# Minibinder variants against the chaperone NapD

The target is the chaperone NapD from Dyella: MSDVHAPRPGAPARDEHHISSLVVLHRPEATDALKAFVDHRPALDIAVQGDCRCVMVCETDSQRAVMDHIDALEALPGVINVSLIYHHVEPRAVMDDVMETGATPRGTDA

The starting binder is: SRNRERLEKLKKRNQRIVEQAEKIFENSSDSNVRNLVKIFKKHTKKLSFKNKVIFMGLLTKSLVQLGLIPKKMLELFLKLIQ

The two are predicted to dock like this:
Amino acid sequence: MSDVHAPRPGAPARDEHHISSLVVLHRPEATDALKAFVDHRPALDIAVQGDCRCVMVCETDSQRAVMDHIDALEALPGVINVSLIYHHVEPRAVMDDVMETGATPRGTDA
Amino acid sequence: SRNRERLEKLKKRNQRIVEQAEKIFENSSDSNVRNLVKIFKKHTKKLSFKNKVIFMGLLTKSLVQLGLIPKKMLELFLKLIQ
């Protein structure tokens, strides 16, 4: 009984792993607020801070959680918009490469 | 079986790619590139080595396309996976 992380209240117990990359377009004066915002949210980190673009990595257990982070970022003063430039979902079965499901591996890709 | 042995070899190959990429990025003169090593290690812990390689490649590609890190970083990464 391996728990990658505890289930959250109000959600079905599922272990999807979402990794997303975000581009935050912002005014220069929002840079410190973005840094502070990320420091308070373990799911987010700044990958690269440009002049008016901040690329973030977002690691969550649901698509809803990704969208909530985007909404919160867009609400910050000085943020113009947030774009999702990459979104990868790892179902629990895929995280161990080939899960023992009792089915034959598909055999389509090495 | 031979299929299990083949999968273990692919896992070890992908592990070496991750380690080599981290070393190359960590030694870069570009501070954004060096910071990516911390991002990779922190946010890929739950991923298989195969999916670490995929994530590292896609994030690197996106950052190069946006002009935020040098083009050579993607070139070096792609040489590791060939």
């Amino acid at each position: 009984m391996s728990d990658v992380h505890a289930p959250r209240p109000g959600a079905p117990a599922r272990d999807e792993h979402h990794i997303s990359s975000l581009v935050v377009l912002h005014r220069p004066e929002a840079t410190d607020a973005l840094k502070a915002f990320v420091d308070h949210r373990p799911a987010l980190d700044i990958a690269v801070q440009g002049d008016c673009r901040c690329v973030m990595v977002c690691e969550t257990d649901s698509q809803r959680a990704v969208m909530d982070h985007i909404d919160a970022l867009e609400a910050l003063p000085g943020v113009i918009n947030v774009s999702l430039i990459y979104h990868h979902v790892e179902p629990r079965a895929v995280m161990d490469d080939v899960m023992e499901t009792g089915a034959t591996p598909r055999g389509t890709d090495a | 079986s031979r299929n299990r042995e083949r999968l273990e070899k692919l896992k070890k190959r992908n592990q070496r790619i991750v380690e080599q990429a981290e070393k190359i990025f960590e030694n870069s003169s570009d501070s954004n590139v060096r910071n990516l090593v911390k991002i990779f290690k922190k946010h890929t812990k739950k991923l298989s080595f195969k999916n670490k390689v995929i994530f590292m490649g896609l994030l690197t590609k996106s950052l190069v396309q946006l002009g935020l890190i040098p083009k050579k970083m993607l070139e070096l990464f792609l040489k590791l996976i060939q």

Every structure and binding effect here is a computed prediction, presumably a fair guess, and none has been measured.

## Variant 1

Problem: Binder Lys42, on helix 2, forms a salt bridge with target Asp45. What does K42F do?

Solution: The predicted loss is large, and the starting design remains the baseline. No reliable binding pose emerges, probably because phenylalanine cannot pair with the acidic side chain.

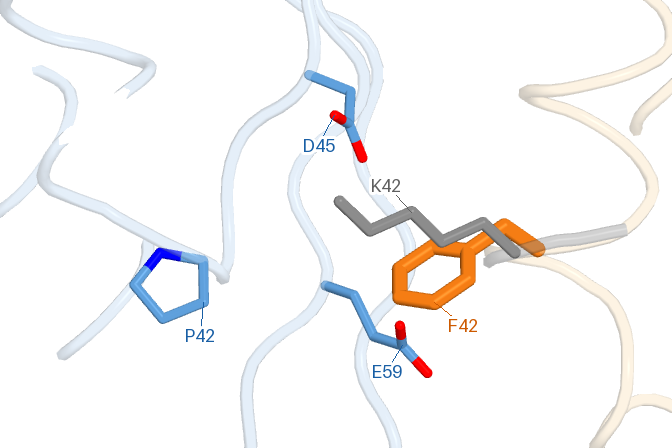
K42F near target Pro42, Asp45 and Glu59, with the old side chain gray, the new one orange and target residues blue. Throughout, dashed lines are the polar contacts of just the one model drawn; the text goes by what most predictions agree on, which may be fewer bonds.

## Variant 2

Problem: Binder Ile39, on helix 2, rests against target Asp45, Ala47 and Val57. How does I39V fare?

Solution: The modelled interface improves, and I39V joins the baseline. Valine keeps the same partners with one carbon fewer, perhaps letting the helix sit more comfortably on the target's strands.

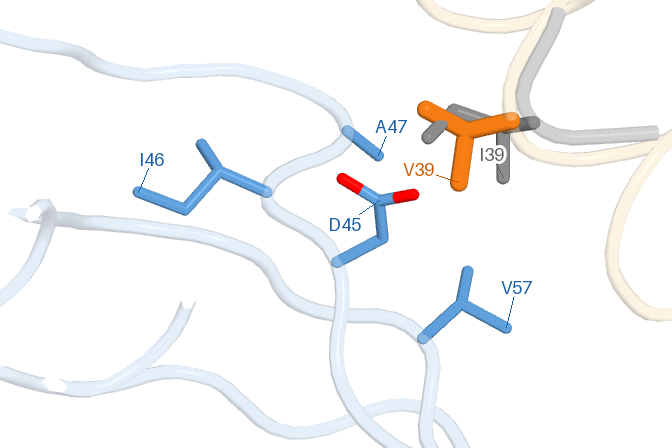
I39V beside target Asp45, Ala47 and Val57.

## Variant 3

Problem: In a binder loop, Lys46 touches target His17 and Leu47 touches target Ile19. What follows from K46N with L47Q?

Solution: The predicted effect is strongly negative. The binder shifts, Asn46 has no stable partner, and Gln47 hydrogen-bonds to target Glu59. That bond seems a poor trade for the lost packing, though either mutation could be responsible.

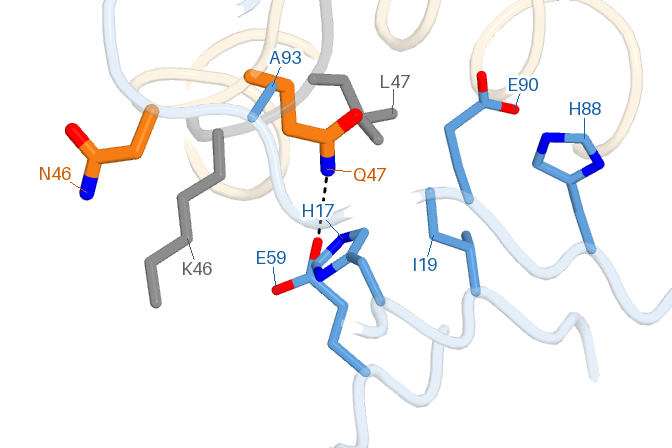
K46N and L47Q near target His17, Ile19 and Glu59.

## Variant 4

Problem: Binder Asn32, on helix 2, lies against target Val48, while the binder's Asn3 and Gly57 make no lasting contact. What happens with N3E, N32F and G57V?

Solution: The modelled interface deteriorates sharply, leaving no dependable pose. The ring may crowd target Val48, or valine may disturb helix 3, but these effects cannot be separated.

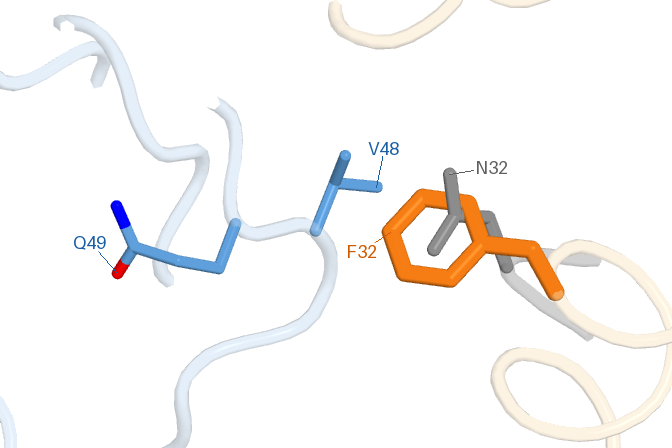
N32F beside target Val48 and Gln49.

## Variant 5

Problem: Binder Val39 sits against target Asp45, Ala47 and Val57. How does V39M compare?

Solution: This variant is predicted to bind much more weakly. Met39 loses target Val57 and the binder moves, its Lys46 leaving target His17 as its Ser62 meets target Ile85. Methionine is probably too long for this spot.

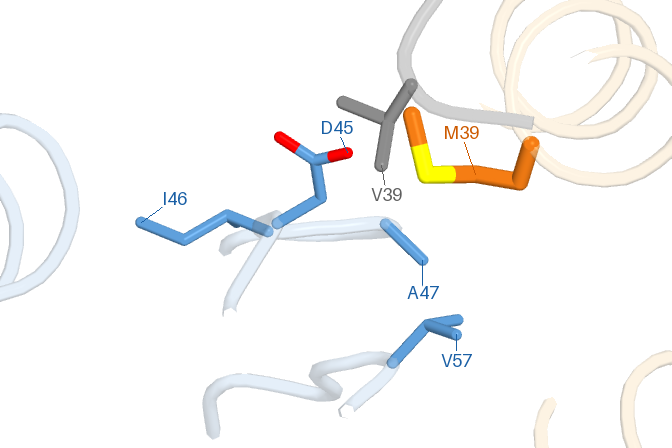
V39M near target Asp45, Ala47 and Val57.

## Variant 6

Problem: Binder Val39 touches target Asp45, Ala47 and Val57, and Asn51 on binder helix 3 hydrogen-bonds to target His88 and Glu90. What do V39I and N51M do?

Solution: They bring a predicted loss. Ile39 keeps the same partners, while Met51 leans on target His88 without either hydrogen bond. Isoleucine has already proved less favorable than valine, and the missing bonds may add to the cost.

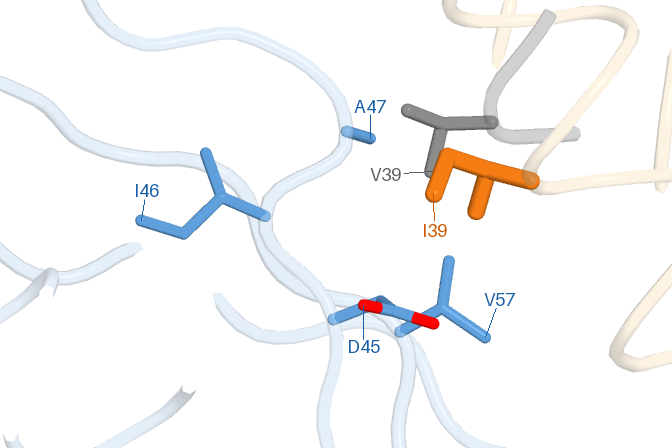
V39I beside target Asp45, Ala47 and Val57.

## Variant 7

Problem: Binder Val39 meets target Asp45, Ala47 and Val57; binder Leu47 meets target Ile19; binder Leu59 grazes target Ser21, Val55 and Val57. What about V39Y, L47W and L59N together?

Solution: The predicted loss is severe, and the binder cannot be placed with confidence. Two large rings plausibly overfill the interface, while asparagine removes nonpolar surface from helix 3.

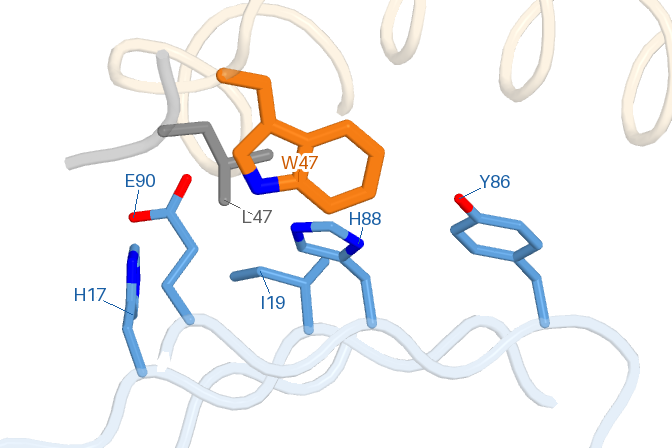
L47W near target Ile19, His88 and Glu90.

## Variant 8

Problem: Binder Leu7, on helix 1, has no regular target partner, and binder Asn51 hydrogen-bonds to target His88 and Glu90. How do L7R and N51S fare?

Solution: The predicted effect is positive, and both enter the baseline. Arg7 forms a salt bridge with target Asp96. Ser51 keeps both hydrogen bonds and nestles against target His88, while the backbone of binder Ser48 bonds to target Glu90. The new charge pair, a closer approach by the small serine, or both may help.

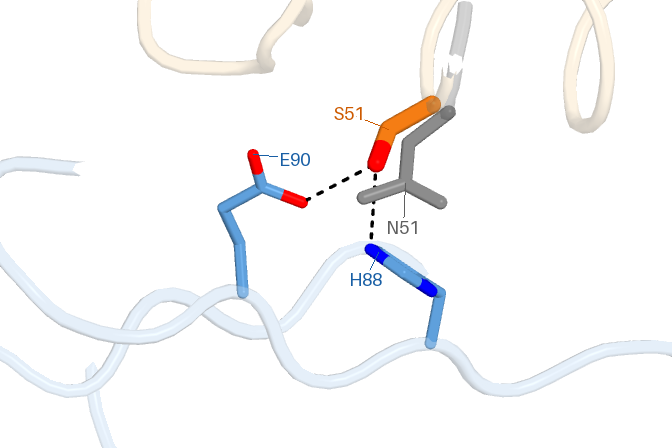
N51S beside target His88 and Glu90.

## Variant 9

Problem: Binder Leu58, on helix 3, lies on target Tyr86. What does L58K do?

Solution: The modelled interface deteriorates, so the baseline is unchanged. Lysine still touches the tyrosine, but its flexible chain may cover the ring less well.

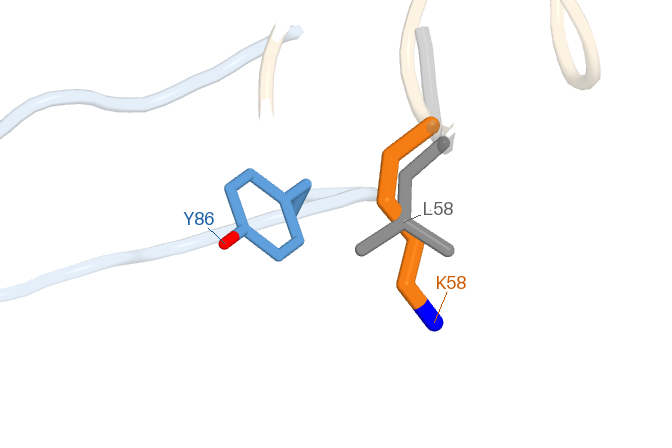
L58K beside target Tyr86.

## Variant 10

Problem: Binder Asn35 hydrogen-bonds to the target backbone at Ile46 and Ala47. Binder His43 bonds to target Asp45 and Glu59 and touches target Val57, while binder Ile54 brushes target Tyr86. What follows from N35M, H43K and I54W?

Solution: Much weaker binding is predicted. Met35 merely touches target Ala47, and Trp54 finds no lasting partner. Lys43 pairs with target Asp45 and bonds to the target backbone at Pro42 and Ala43, but loses Glu59. These new contacts apparently cannot replace helix 2's original hydrogen bonds.

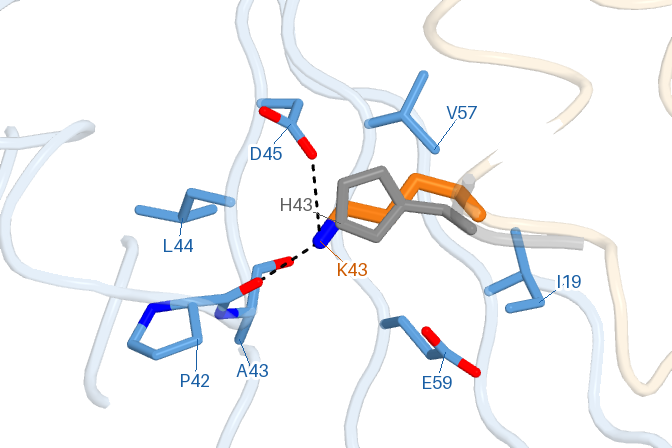
H43K near target Pro42, Ala43, Asp45 and Glu59.

## Variant 11

Problem: Binder Leu58 touches target Tyr86, binder Leu63 covers target Val48 and Val55, and binder Ile69 just reaches that same Val48. How do L58I, L63I and I69V fare?

Solution: The predicted loss is large. Both new isoleucines keep their partners and Val69 settles against target Val48, so the contacts do not explain it. Branching near the backbone may suit helix 3 less well.

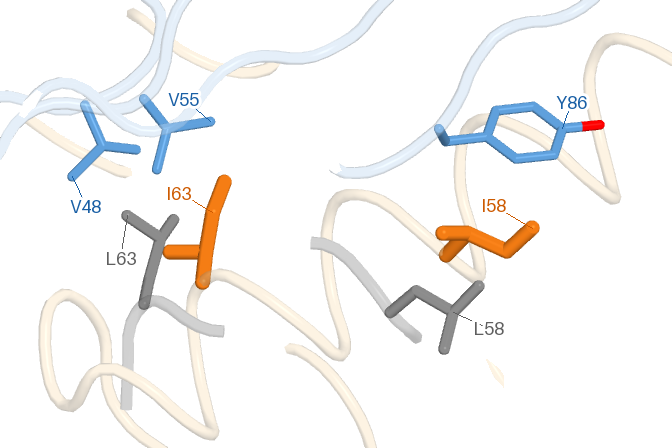
L58I and L63I with target Val48, Val55 and Tyr86.

## Variant 12

Problem: Binder Asn32 and Leu63 both touch target Val48, and the leucine also meets target Val55. What do N32Y and L63I do?

Solution: The modelled interface deteriorates greatly. Tyr32 leaves target Val48 and only skims target Ala47, while Ile63 keeps its partners and binder Ile69 closes on target Val48. Tyrosine may be too bulky, although L63I, shared with the previous variant, is also suspect.

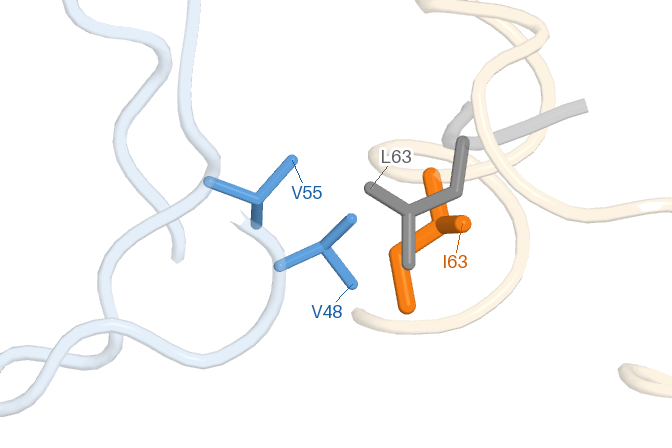
L63I beside target Val48 and Val55.

## Variant 13

Problem: On binder helix 3, Phe49 has no stable target contact, Leu58 rests on target Tyr86, and Ser62 grazes target Ile85. What happens with F49Q, L58K and S62T?

Solution: The variant is predicted to bind more tightly, and all three mutations join the baseline. Gln49 stays unengaged, Lys58 keeps target Tyr86, and Thr62 brushes target Val23 and Ile85. Binder Phe55 and Leu59 gain packing against target Ser21 and Val57 respectively, suggesting a better-seated helix. Since L58K alone is unfavorable, the gain probably depends on one or both of its companions.

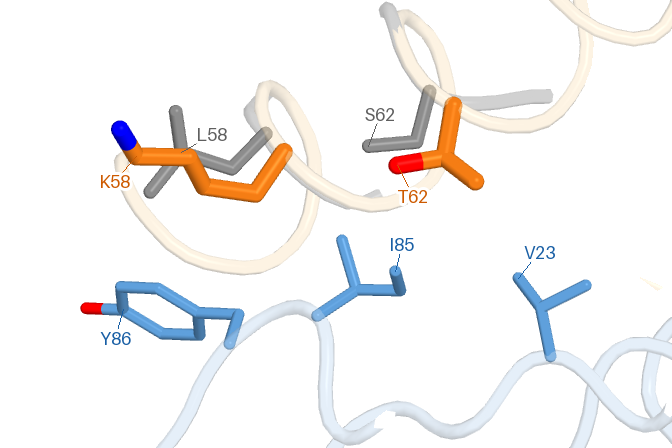
L58K and S62T with target Val23, Ile85 and Tyr86.

## Variant 14

Problem: Binder Lys58 lies along target Tyr86. What does the charge reversal K58E do?

Solution: Predicted binding is about the same, and lysine stays. Glu58 still touches the tyrosine, now joined by binder Ile54. The sign of the charge seems to matter little here.

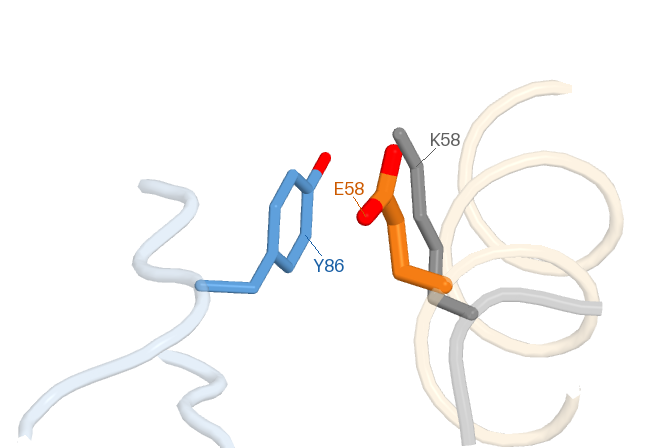
K58E beside target Tyr86.

## Variant 15

Problem: Binder Leu59 touches target Val57, binder Thr62 skims target Val23 and Ile85, and binder Leu63 covers target Val48 and Val55. How do L59K, T62I and L63A fare?

Solution: The predicted effect is negative. Lys59 hydrogen-bonds to the target's Ser21 and Met56 backbone, and Ile62 rests on target Ile85. However, Ala63 loses target Val55, and binder Phe55 loses target Ser20 and Ser21. Thinner packing and a charge among nonpolar residues may outweigh the new bonds.

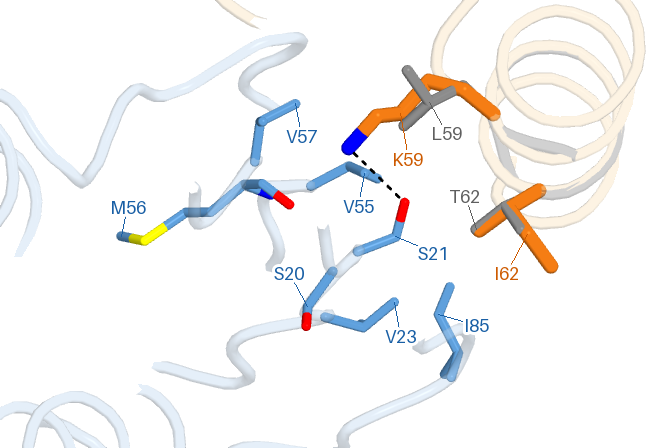
L59K and T62I near target Ser21, Met56 and Ile85, with the old binder overlaid on the new pose.

## Variant 16

Problem: Binder Phe55 spans target Ile19, Ser20, Ser21, Val57 and Tyr86, and binder Lys58 shares that tyrosine. What follows from F55M with K58W?

Solution: A large predicted loss results. Met55 misses both target serines, while Trp58 keeps the tyrosine. Losing the broad phenyl ring is a likely cause, though tryptophan's bulk may contribute.

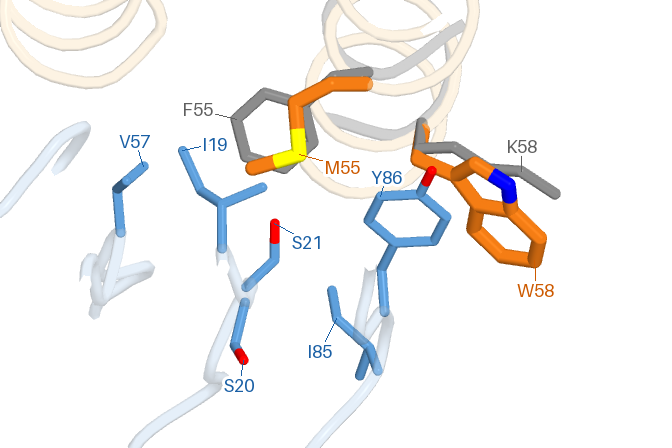
F55M and K58W near target Ile19, Ser21 and Tyr86.

## Variant 17

Problem: Binder Asn32 touches target Val48, binder Phe55 spans the patch between target Ile19 and Tyr86, and binder Leu59 meets target Val57. What about N32M, F55T and L59F?

Solution: The predicted effect is strongly negative. Met32 keeps its partner and Phe59 adds target Ser21, but Thr55 reaches only target Tyr86, hydrogen-bonding to it, and binder Leu66 loses target Val23. Threonine probably leaves too much of the patch uncovered.

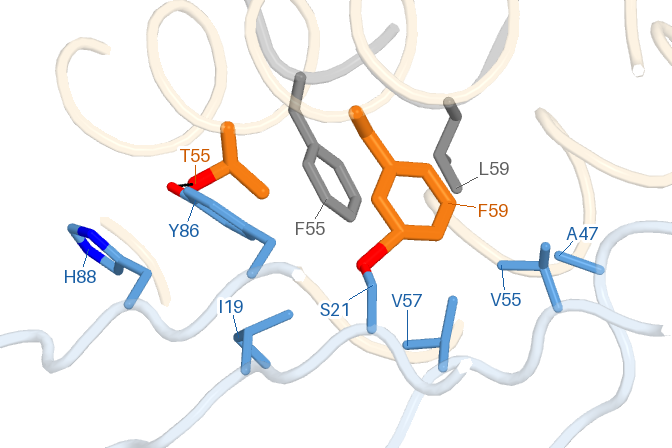
F55T and L59F near target Ser21, Val57 and Tyr86.

## Variant 18

Problem: Binder Leu47 reaches from its loop to target Ile19 and Glu90. How does L47M compare?

Solution: Weaker binding is predicted. Met47 keeps target Ile19 but trades target Glu90 for His88. The branched, less flexible leucine may fit this corner better.

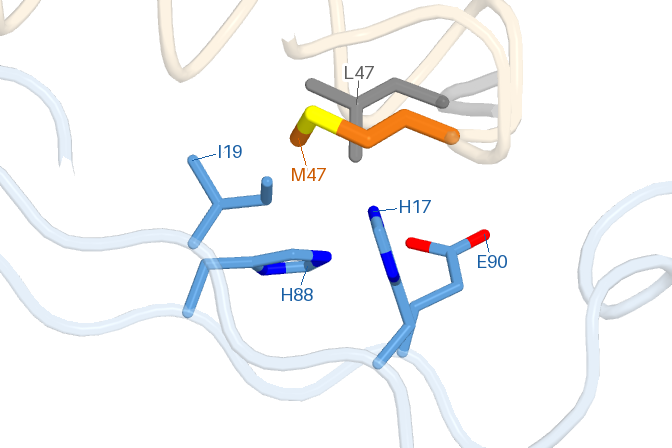
L47M near target Ile19, His88 and Glu90.

## Variant 19

Problem: Binder Leu68, in the loop after helix 3, touches target Val48. What does L68M do?

Solution: The modelled interface is essentially unchanged, and leucine stays. Methionine makes the same contact, suggesting that either nonpolar chain serves.

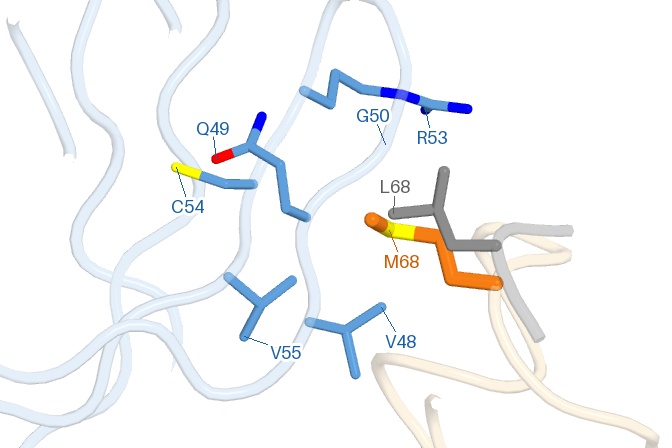
L68M near target Val48, Arg53 and Val55.

## What NapD wants from a binder

The best design is variant 13, which carries L7R, I39V, F49Q, N51S, L58K and S62T. Its interface is confidently modelled, and it is predicted to bind far more tightly than the start.

Its sequence is: SRNRERREKLKKRNQRIVEQAEKIFENSSDSNVRNLVKVFKKHTKKLSQKSKVIFMGKLTKTLVQLGLIPKKMLELFLKLIQ

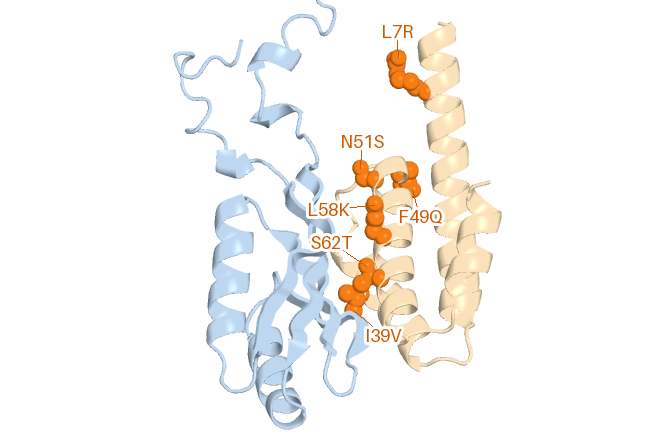
The final complex, with the target pale blue, the binder pale orange and side chains that differ from the start as orange spheres.

The predictions favor two helices laid against NapD's strands. Binder helix 2 needs a compact valine at 39 among polar partners: Asn35 for the target backbone, Lys42 for target Asp45, and His43 for target Asp45 and Glu59. The following loop prefers leucine at 47, against target Ile19.

On binder helix 3, they favor a small hydrogen-bonding residue at 51 for target His88 and Glu90, phenylalanine at 55 for the patch around target Ile19 and Tyr86, and leucines at 59 and 63 for the target's valines. These preferences come from combined mutations, so they are less certain. Binder position 58 accepts lysine or glutamate about equally, and 68 accepts leucine or methionine.

The predictions argue against longer side chains at 39 and against losing the salt bridge at 42. More tentatively, they disfavor aromatic rings at 32, smaller residues at 55 and isoleucine at 63.